# Supplementary Note: Stepwise Mutation of an Antibody Fv Against a Glutaredoxin Family Protein

## Target and site

The target was a glutaredoxin family protein from Chloroflexota, possibly one domain of a longer chain. Glutaredoxins are small proteins that typically take part in thiol-disulfide exchange. The binder was an antibody Fv, made of a VH and a VL domain. All structures and outcomes below were computed by a prediction model, and none has been tested at the bench.

Target sequence: MKPVEIYTKEGCPYTRGLKRKLEHDGLSYVTYDVLEDPTQMQEMLALNGQRREVPTIVWPGKGVKVGFHGT

Starting Fv (VH and VL): VH: QVQLVQSGAEVKETGESLNISCKVSGNNSTASWISWVRQMPGNGLEWMGRIVPGNSLTNYRPSFQGHVTISADKSTSTAYLQWRSLKASDTAMYYCARESKTFSKDIGVSYYFDIWGQGTMVTVSS VL: EIVMTQSPLTLPVTPGAPASISCRSSQSVVSGNGKPVLDWYLQKPGQSPQLLIYLTSKRASGVPDRFSGSGSGTDFTLKISRVEAEDVGVYYCMQSASDNDFGQGTRLEIK

Here is the predicted structure of the unmutated complex.
């Protein structure tokens, strides 16, 4: 199973909530810090239609979602 | 231009350890996934596993789990495939490949191997 | 693990003629939105594999338009409208909906 990919930044509270939910659900995930790595920023922009918004979430086999609000 | 450059051919004996490498050169993303693919002599391609450099997440095909170790060094942009004790059946060509993704509203997210290394031939004699 | 079965295993073709390669999966290779996630790779003699088709039907950069992919569910097809000498090699389908599973390969030959 491919992991959930989370394009984010250090200290993002929405990412913290998303990680907790994924861990509770037993799903693997990886995070990318788009402010530390310009290449990760460019990948995020290509995936979400050039929006500088975090978190941008790649759900394997589903799609790209921008933002997370918990439940 | 991104390229995957693999270490050179290896001739080994059963029971020896081995570590082969795949260096990502050019303008590289630390988000790039690197997979290893085996091709035994006269046979097709087998996906062995992947690594996401930078956070050490690995995924293995179950038949390779415990038989090889996939690792990476983010500071050198290099992925590794390692055996602790080689078997004659490990004789094969080994490729690394970059796993990229794309998005389409109609299809969703898809992953594919867009860039391949040149291959590392490993020959294991008993 | 999804078993990918290609046919034929060897495909002799007269230059300029069309070619068709079938790939069948043991279970659906669709994403969560129901769309197929199937790639095609070509390994020319003595070379590394190269991507031809991703997302079932999209051509990779630099791939001539004589190559096309189609399919849905468990049945997929790669077509070459007019085979050229440079098309010789082994063609692999691969599913990437879960992990990655290759077909056994189809060796295309000029006769």
């Amino acid at each position: 199973m491919k992991p959930v990919e989370i394009y984010t930044k250090e200290g993002c509270p929405y990412t913290r909530g998303l990680k907790r939910k994924l861990e509770h659900d037993g799903l693997s995930y990886v995070t990318y810090d788009v402010l530390e790595d310009p290449t990760q920023m460019q990948e995020m922009l290509a995936l979400n239609g050039q929006r500088r918004e975090v978190p941008t979430i790649v759900w394997p086999g589903k799609g790209v979602k921008v933002g997370f609000h918990g439940t | 231009q991104v390229q995957l450059v693999q270490s050179g051919a290896e001739v080994k004996e059963t029971g020896e350890s081995l570590n082969i490498s795949c260096k990502v050169s050019g303008n590289n993303s630390t988000a790039s996934w690197i997979s290893w693919v085996r091709q035994m002599p006269g046979n097709g391609l087998e996906w062995m596993g992947r690594i996401v450099p930078g956070n050490s997440l690995t995924n293995y095909r179950p038949s390779f789990q415990g038989h090889v170790t996939i690792s990476a060094d983010k500071s050198t942009s290099t992925a590794y495939l390692q055996w602790r004790s080689l078997k004659a059946s490990d004789t094969a060509m080994y490729y690394c490949a970059r796993e990229s993704k794309t998005f389409s509203k109609d299809i969703g997210v898809s992953y594919y191997f867009d860039i391949w290394g040149q291959g590392t031939m490993v020959t294991v004699s008993s | 693990e999804i078993v990918m079965t290609q046919s034929p295993l060897t495909l002799p073709v007269t230059p300029g003629a069309p070619a068709s390669i079938s790939c069948r999966s043991s279970q659906s290779v669709v994403s969560g939105n129901g769309k197929p996630v199937l790639d095609w790779y070509l390994q020319k003699p003595g070379q590394s594999p190269q991507l031809l088709i991703y997302l079932t039907s999209k051509r990779a950069s630099g791939v001539p338009d004589r190559f096309s992919g189609s399919g849905s569910g468990t049945d997929f097809t790669l077509k070459i409208s007019r085979v050229e000498a440079e098309d010789v090699g082994v063609y692999y389908c691969m599913q990437s909906a879960s992990d990655n599973d290759f077909g056994q390969g189809t060796r295309l030959e000029i006769k």

Residues are numbered sequentially along each chain shown, not by an antibody scheme. The site combined the target's N-terminal loop (Met1 to Pro3), strand residues including Glu5, Val30, Tyr32 and Val58, a helical stretch from Thr39 to Leu47, and the segment from Pro60 to Val64. It therefore offered acidic groups (Glu5, Glu43), basic groups (Lys2, Lys62) and nonpolar surface. Each step below was applied to the best design so far, called the parent.

## VH Ala31 to Ser with VL Gly32 to Asn

In the parent, VH Ala31 (CDR-H1) lay against target Tyr32 and Gln40. VL Gly32 (CDR-L1) shared a backbone-to-backbone hydrogen bond with target Gly61. The outcome of this pair for engagement of the target was predicted to be no real change, and the parent was kept. The modelled pose shifted. Ser31 retained only slight contact with Gln40, while the Asn32 side chain hydrogen-bonded to the backbone of Trp59 and rested on Gly63. VH Phe103 gained Glu43 and Ala46, but VH Lys101 lost its packing on Glu5 and Leu47, and VH Leu57 lost Val30. These gains and losses may have offset one another.

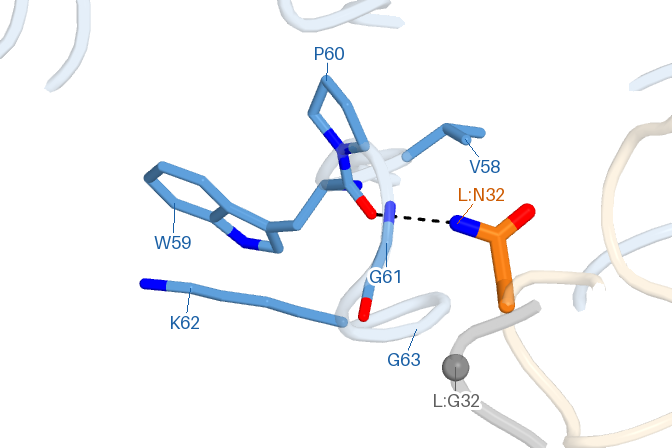
VL Gly32 to Asn near target Trp59, Gly61 and Gly63, with the old side chain in gray, the new one in orange and target residues in blue; the old binder is laid onto the new pose. The close-ups each come from a single predicted structure, whose polar contacts are dashed; some don't hold up in repeat predictions, and the text doesn't count them.

## VH Asn55 to His, VH Asn59 to Ser and VL Ser98 to Ala

VH Asn55 (CDR-H2) packed on target Val30, and VH Asn59 made slight contact with Met1 and Pro3. VL Ser98 (CDR-L3) had no lasting contact. In short, for this triple variant, the target was predicted to be bound about as well as before, so the parent stayed. His55 kept Val30, added Tyr32 and placed a side-chain hydrogen bond on the backbone of Thr31. Ser59 grazed only Met1, and Ala98 touched nothing steadily. The added contacts at position 55 do not explain why the prediction failed to improve.

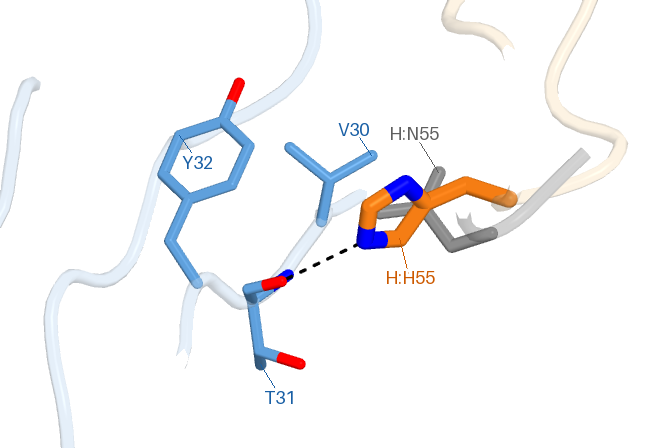
VH Asn55 to His beside target Val30, Thr31 and Tyr32.

## VH Ser29 to Glu, VH Tyr111 to Leu and VL Gly32 to Glu

VH Ser29 (CDR-H1) packed on target Thr39 and hydrogen-bonded to Glu43. VH Tyr111 (CDR-H3) packed on Lys2 and hydrogen-bonded to Glu5, and VL Gly32 held its backbone bond to Gly61. What these mutations produced, where the target was concerned, was predicted to be far weaker binding, and the parent was retained. The complex could not be placed reliably, so no new contacts can be described. One likely factor is that leucine cannot replace the tyrosine's hydrogen bond to Glu5, but the three changes were not separated.

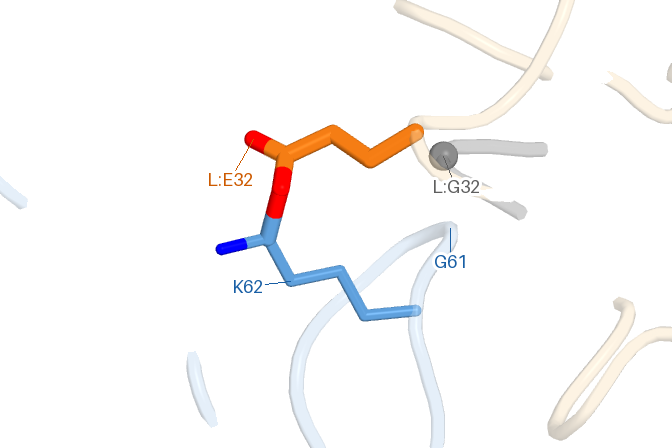
VL Gly32 to Glu near target Gly61 and Lys62.

## VL Ser31 to His with VL Gly32 to Leu

Both residues sat in CDR-L1: Ser31 grazed target Gly61, and Gly32 shared a backbone hydrogen bond with it. The outcome of this pair for engagement of the target was predicted to be essentially no change, and the parent stood. His31 packed on Gly61, while Leu32 kept the backbone bond and added contact with Lys62. Elsewhere, the VH Asn55 side chain gained a hydrogen bond to the backbone of Tyr29, and VH Lys101 lost Leu47. The larger light-chain side chains were evidently tolerated, though their extra contact brought no predicted benefit.

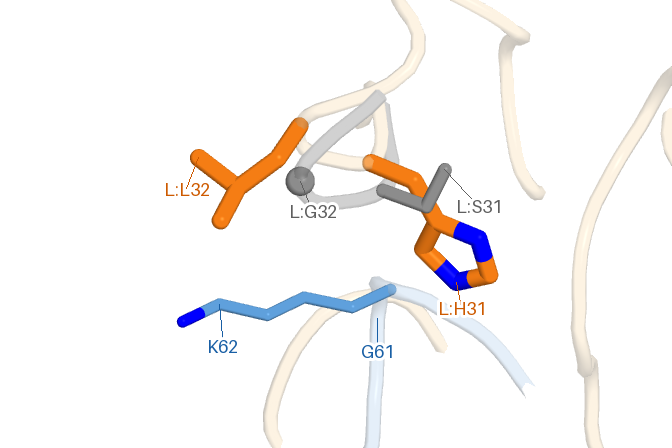
VL Ser31 to His and VL Gly32 to Leu around target Gly61 and Lys62.

## VH Leu57 to Tyr, VH Lys101 to Tyr and VL Ser31 to Tyr

VH Leu57 (CDR-H2) packed on target Pro3 and Val30. VH Lys101 (CDR-H3) formed a salt bridge with Glu5, hydrogen-bonded to Tyr7 and packed on Leu47 and Val58. VL Ser31 grazed Gly61. For this triple-tyrosine variant, the target was predicted to be bound far worse, and the parent was unchanged. No dependable pose was obtained. Tyrosine lacks the positive charge that lysine offered Glu5, a plausible contributor, although the trio cannot assign the loss to one position.

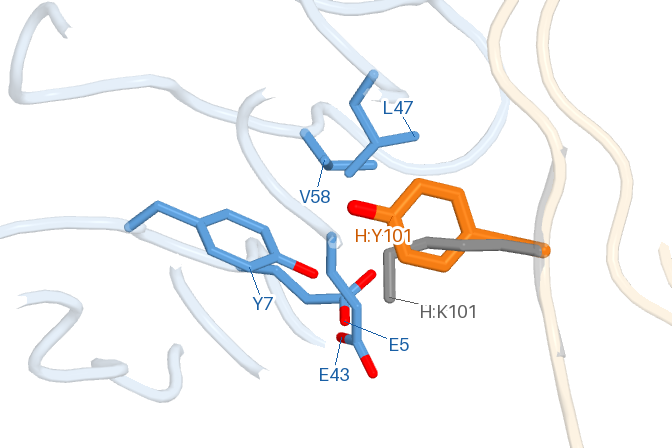
VH Lys101 to Tyr near target Glu5, Tyr7, Leu47 and Val58, with the variant laid onto the earlier design's pose.

## VH Leu57 to Tyr, VH Lys101 to Arg and VH Gly108 to Thr

The parent contacts at Leu57 and Lys101 were those just described; VH Gly108 (CDR-H3) only grazed target Lys62. What these mutations produced, where the target was concerned, was predicted to be tighter binding, and the triple variant became the new parent. The Tyr57 side chain hydrogen-bonded to the backbone of Met1 and packed on Pro3, Ser28 and Val30. Arg101 kept the salt bridge with Glu5 and the hydrogen bond to Tyr7, and Thr108 packed on Gly61. VH Val109 gained backbone hydrogen bonds with Gly61 and Lys62, while Phe103 lost Val64. Arginine probably suited position 101 because it preserved the positive charge facing Glu5; the individual contributions remain unresolved.

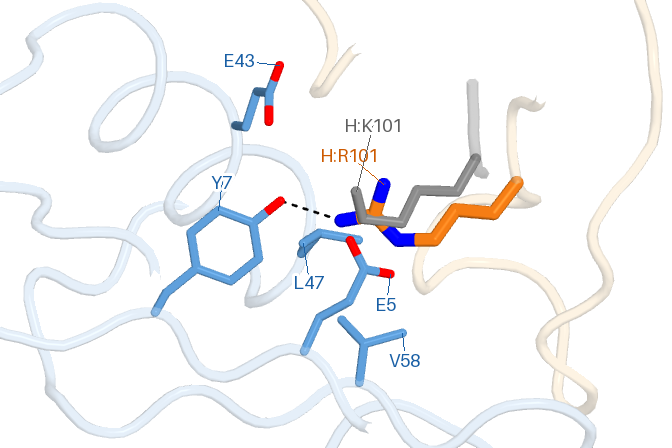
VH Lys101 to Arg near target Glu5, Tyr7, Leu47 and Val58.

## VH Asn59 to Val, VH Thr108 to Tyr and VL Asp99 to Tyr

In the new parent, the VH Asn59 side chain hydrogen-bonded to the backbone of target Met1, and Thr108 packed on Gly61. VL Asp99 (CDR-L3) reached the Met1 backbone through its side chain and Lys2 through its own backbone. The outcome of this trio for engagement of the target was predicted to be a large loss, and the parent was kept. The modelled placement was unreliable. Valine cannot supply the side-chain hydrogen bond made by Asn59, which may have contributed alongside the other two changes.

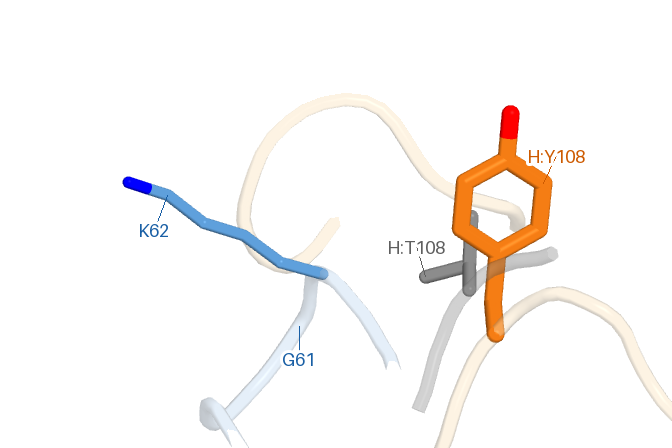
VH Thr108 to Tyr near target Gly61 and Lys62.

## VH Asn28 to Ser, VH Tyr57 to Asn and VH Tyr111 to Gly

VH Asn28 had no steady target contact. Tyr57 bonded to the Met1 backbone and packed on target Pro3, Ser28 and Val30, while Tyr111 packed on Lys2 and Pro60 and hydrogen-bonded to Glu5. For this variant, the target was predicted to be bound worse, and the parent remained. Again, the pose was too uncertain to read new contacts. The loss of aromatic surface at positions 57 and 111 is a reasonable explanation, but the step does not apportion it.

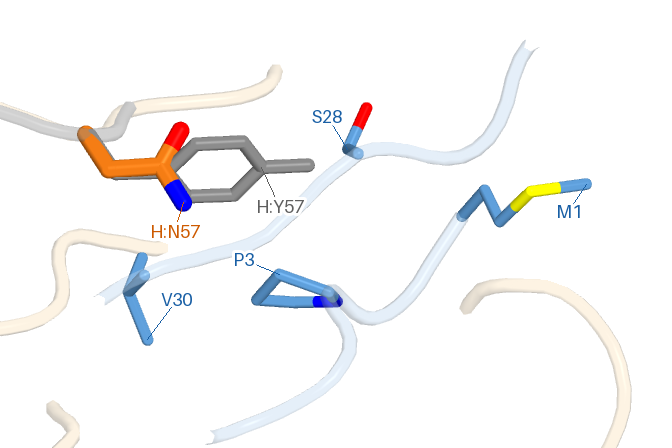
VH Tyr57 to Asn near target Met1, Pro3, Ser28 and Val30, with the variant laid onto the earlier design's pose.

## VH Thr30 to Asp, VH Asn59 to Met and VH Thr102 to Val

VH Thr30 (CDR-H1) grazed target Glu43, Asn59 hydrogen-bonded to the Met1 backbone, and Thr102 made no steady contact. What these mutations produced, where the target was concerned, was predicted to be weaker binding, so the parent was retained. Asp30 and Val102 had no lasting contact, and Met59 packed on Met1 without the former hydrogen bond. VH Phe103 gained Val64 and the VL Asn33 side chain gained the Lys62 backbone, but Arg101 lost Val58 and VL Asp99 lost its backbone bond to Lys2. Repulsion between Asp30 and Glu43 may have contributed.

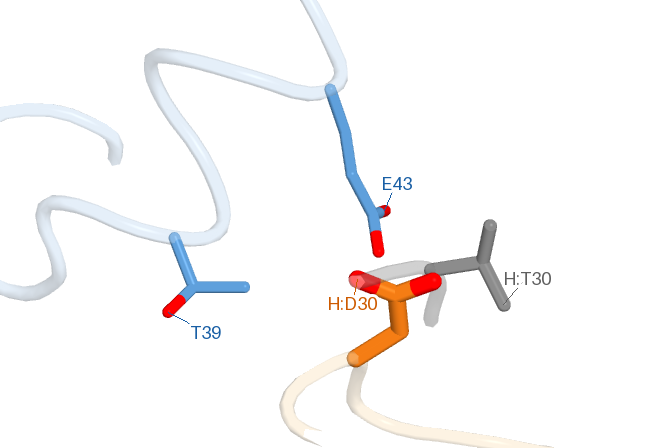
VH Thr30 to Asp near target Thr39 and Glu43.

## VL Ser31 to Tyr, VL Ala97 to Leu and VL Ser98 to Thr

VL Ser31 packed on target Gly61, whereas Ala97 and Ser98 (both CDR-L3) had no steady contact. The outcome of this light-chain trio for engagement of the target was predicted to be an improvement, and it was carried forward as the parent. Tyr31 covered Gly61 and Lys62, and Leu97 reached Gly61. Thr98 packed on Met1 and formed a backbone-to-backbone hydrogen bond with Lys2. The larger side chains probably helped by covering more target surface, although their separate effects are unknown.

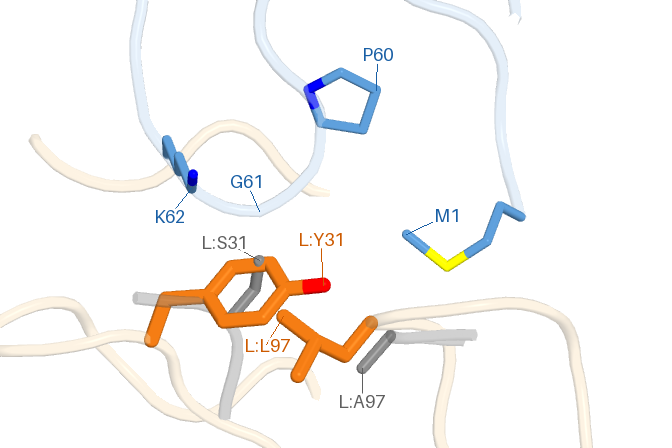
VL Ser31 to Tyr and VL Ala97 to Leu near target Met1, Pro60, Gly61 and Lys62.

## VH Ser29 to Gly with VH Arg101 to Leu

VH Ser29 grazed target Glu43. Arg101 formed the salt bridge with Glu5, hydrogen-bonded to Tyr7 and packed on Leu47 and Val58. For this double variant, the target was predicted to be bound far worse, and the parent stayed. Gly29 grazed Thr39. Leu101 kept Leu47 and Val58 but lost both polar links, and only a new hydrogen bond from VH Trp33 served Glu5. VH Val109 lost Val58 and Lys62, and VL Asp99 lost its bond to Lys2. The likeliest reason is the missing positive charge opposite Glu5, with a contribution from position 29 not excluded.

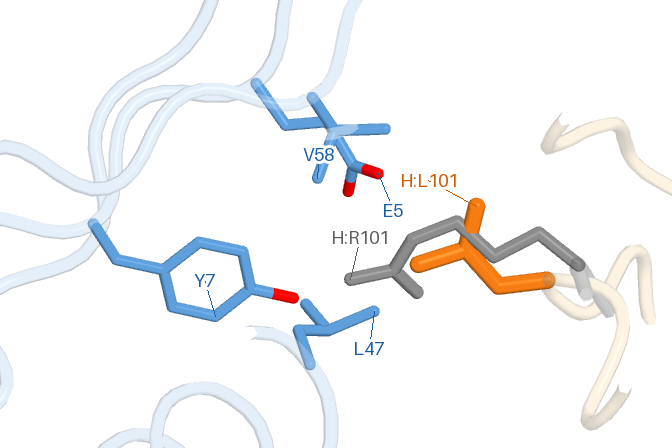
VH Arg101 to Leu near target Glu5, Tyr7, Leu47 and Val58.

## VH Ser29 to Asn with VH Trp33 to Lys

Ser29 grazed target Glu43, while VH Trp33 (CDR-H1) packed on Lys2, Pro3 and Glu5 and hydrogen-bonded to Tyr32. What this pair produced, where the target was concerned, was predicted to be far weaker binding, and the parent was unchanged. Asn29 hydrogen-bonded to Glu43, Lys33 formed a salt bridge with Glu5, and Arg101 gained one with Glu43. Against this, VH Asn55 lost Val30, Tyr57 lost Ser28 and Arg101 lost Val58. The new charge pairs apparently did not compensate for tryptophan's broad aromatic surface.

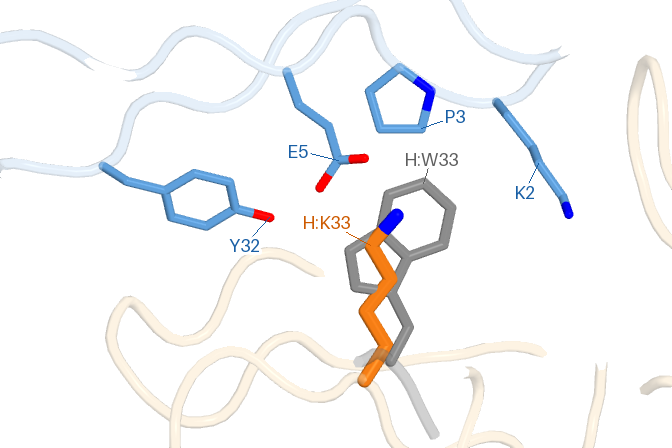
VH Trp33 to Lys near target Lys2, Pro3, Glu5 and Tyr32.

## VH Ala31 to Ile with VH Ser104 to Arg

VH Ala31 grazed target Tyr7 and Glu43, and VH Ser104 (CDR-H3) grazed Leu47. The outcome of this pair for engagement of the target was predicted to be no appreciable change, and the parent was kept. Ile31 packed on Tyr7, Tyr32, Gln40 and Glu43 and hydrogen-bonded to Glu43 through its backbone, while Arg104 had no steady contact. The contacts do not show why Ile31's additions failed to help.

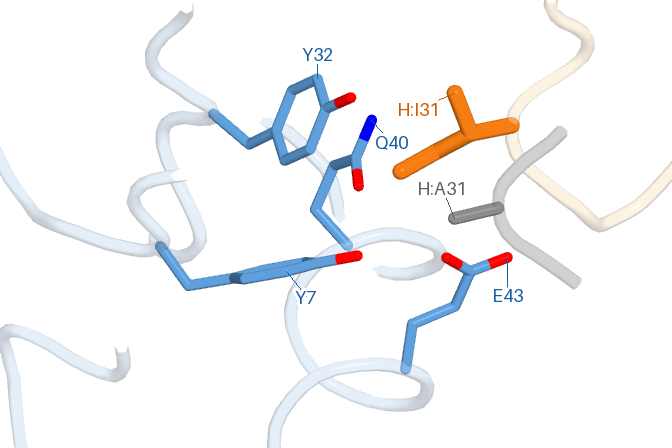
VH Ala31 to Ile near target Tyr7, Tyr32, Gln40 and Glu43.

## VH Gly54 to Ala with VH Asn55 to Val

Both residues lay in CDR-H2. Gly54 had no steady contact, and Asn55 packed on target Val30. For this double variant, the target was predicted to be bound better, and it became the parent. Ala54 packed on Tyr32, and Val55 on Val30 and Tyr32. VL Asn100 gained a hydrogen bond to Lys2, while VH Arg50 lost its packing on Lys2 and Tyr57 lost Ser28. Small nonpolar side chains probably matched this nonpolar and aromatic patch better, though the two were not tested apart.

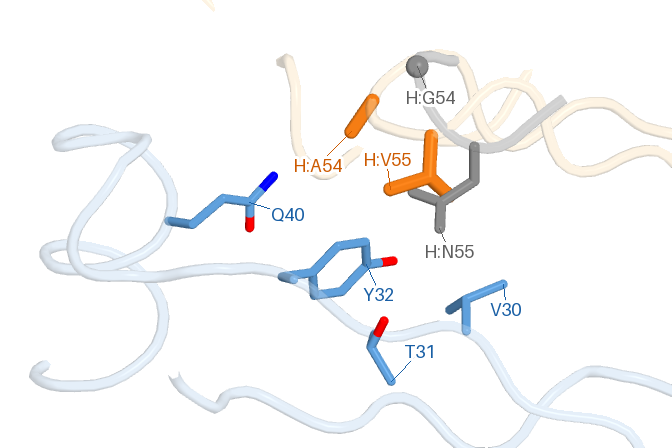
VH Gly54 to Ala and VH Asn55 to Val near target Val30 and Tyr32.

## VH Ile107 to Gly, VH Phe113 to Leu and VL Val37 to Ser

VH Ile107 (CDR-H3) grazed target Lys62, VL Val37 (CDR-L1) grazed Gly61, and VH Phe113 had no steady contact. What these mutations produced, where the target was concerned, was predicted to be practically unaltered binding, and the parent stood. Gly107 grazed Lys62 and Gly63; Leu113 and Ser37 made no lasting contact. Arg50 regained Lys2 and Phe103 gained Val64, while Phe103 lost Ala46 and Val109 lost Lys62. The changed side chains contributed little before or after, consistent with the small effect.

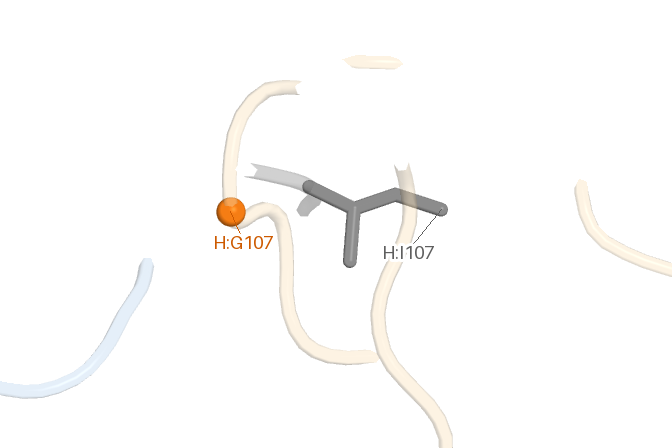
VH Ile107 to Gly, with no target residue close enough to be drawn.

## Final design

The overall best was the parent created by VH Gly54 to Ala with VH Asn55 to Val. It also carried VH Leu57 to Tyr, Lys101 to Arg and Gly108 to Thr, and VL Ser31 to Tyr, Ala97 to Leu and Ser98 to Thr. It was predicted to bind far better than the starting Fv.

Final Fv (VH and VL): VH: QVQLVQSGAEVKETGESLNISCKVSGNNSTASWISWVRQMPGNGLEWMGRIVPAVSYTNYRPSFQGHVTISADKSTSTAYLQWRSLKASDTAMYYCARESRTFSKDITVSYYFDIWGQGTMVTVSS VL: EIVMTQSPLTLPVTPGAPASISCRSSQSVVYGNGKPVLDWYLQKPGQSPQLLIYLTSKRASGVPDRFSGSGSGTDFTLKISRVEAEDVGVYYCMQSLTDNDFGQGTRLEIK

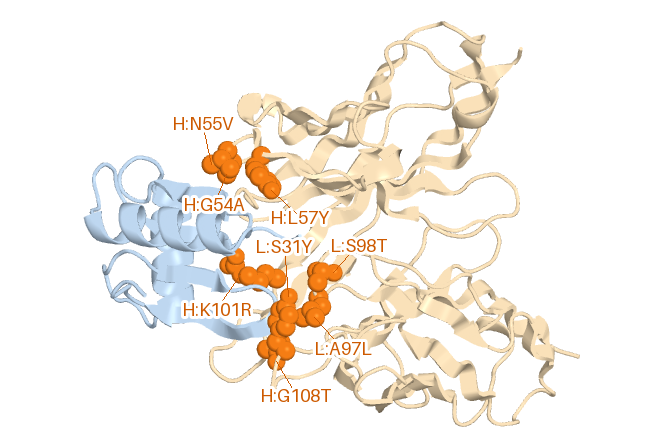
The whole final complex, with the target in pale blue, the binder in pale orange and side chains that differ from the start as orange spheres.

## What this target wants from a binder

The predictions favored a positively charged side chain at VH 101, facing target Glu5. Lysine and arginine both filled this role, whereas sets containing tyrosine or leucine there fared far worse. They also favored aromatic residues at VH 33, 57 and 111, over the N-terminal loop and neighboring strands. Replacements at 33 and 111 appeared only in losing sets, while Tyr57 appeared in both a gain and a loss.

Small nonpolar residues at VH 54 and 55 suited target Val30 and Tyr32. Thr108 in VH, and Tyr31, Leu97 and Thr98 in VL, belonged to improved sets around Gly61, Lys62 and the N-terminus, but their individual value is unproven. Keeping Asn59 in VH and Asp99 in VL appeared prudent: serine at 59 was tolerated, but valine and methionine appeared only in losing sets, as did tyrosine at VL 99.

The predictions advised against removing the positive charge opposite Glu5, trading Trp33 for a charge, or adding acidic residues near Glu43. This last point is tentative, because those changes always came with others. VH 31 and VL 32 tolerated several substitutions without gain, a reminder that extra modelled contacts did not always mean stronger predicted binding.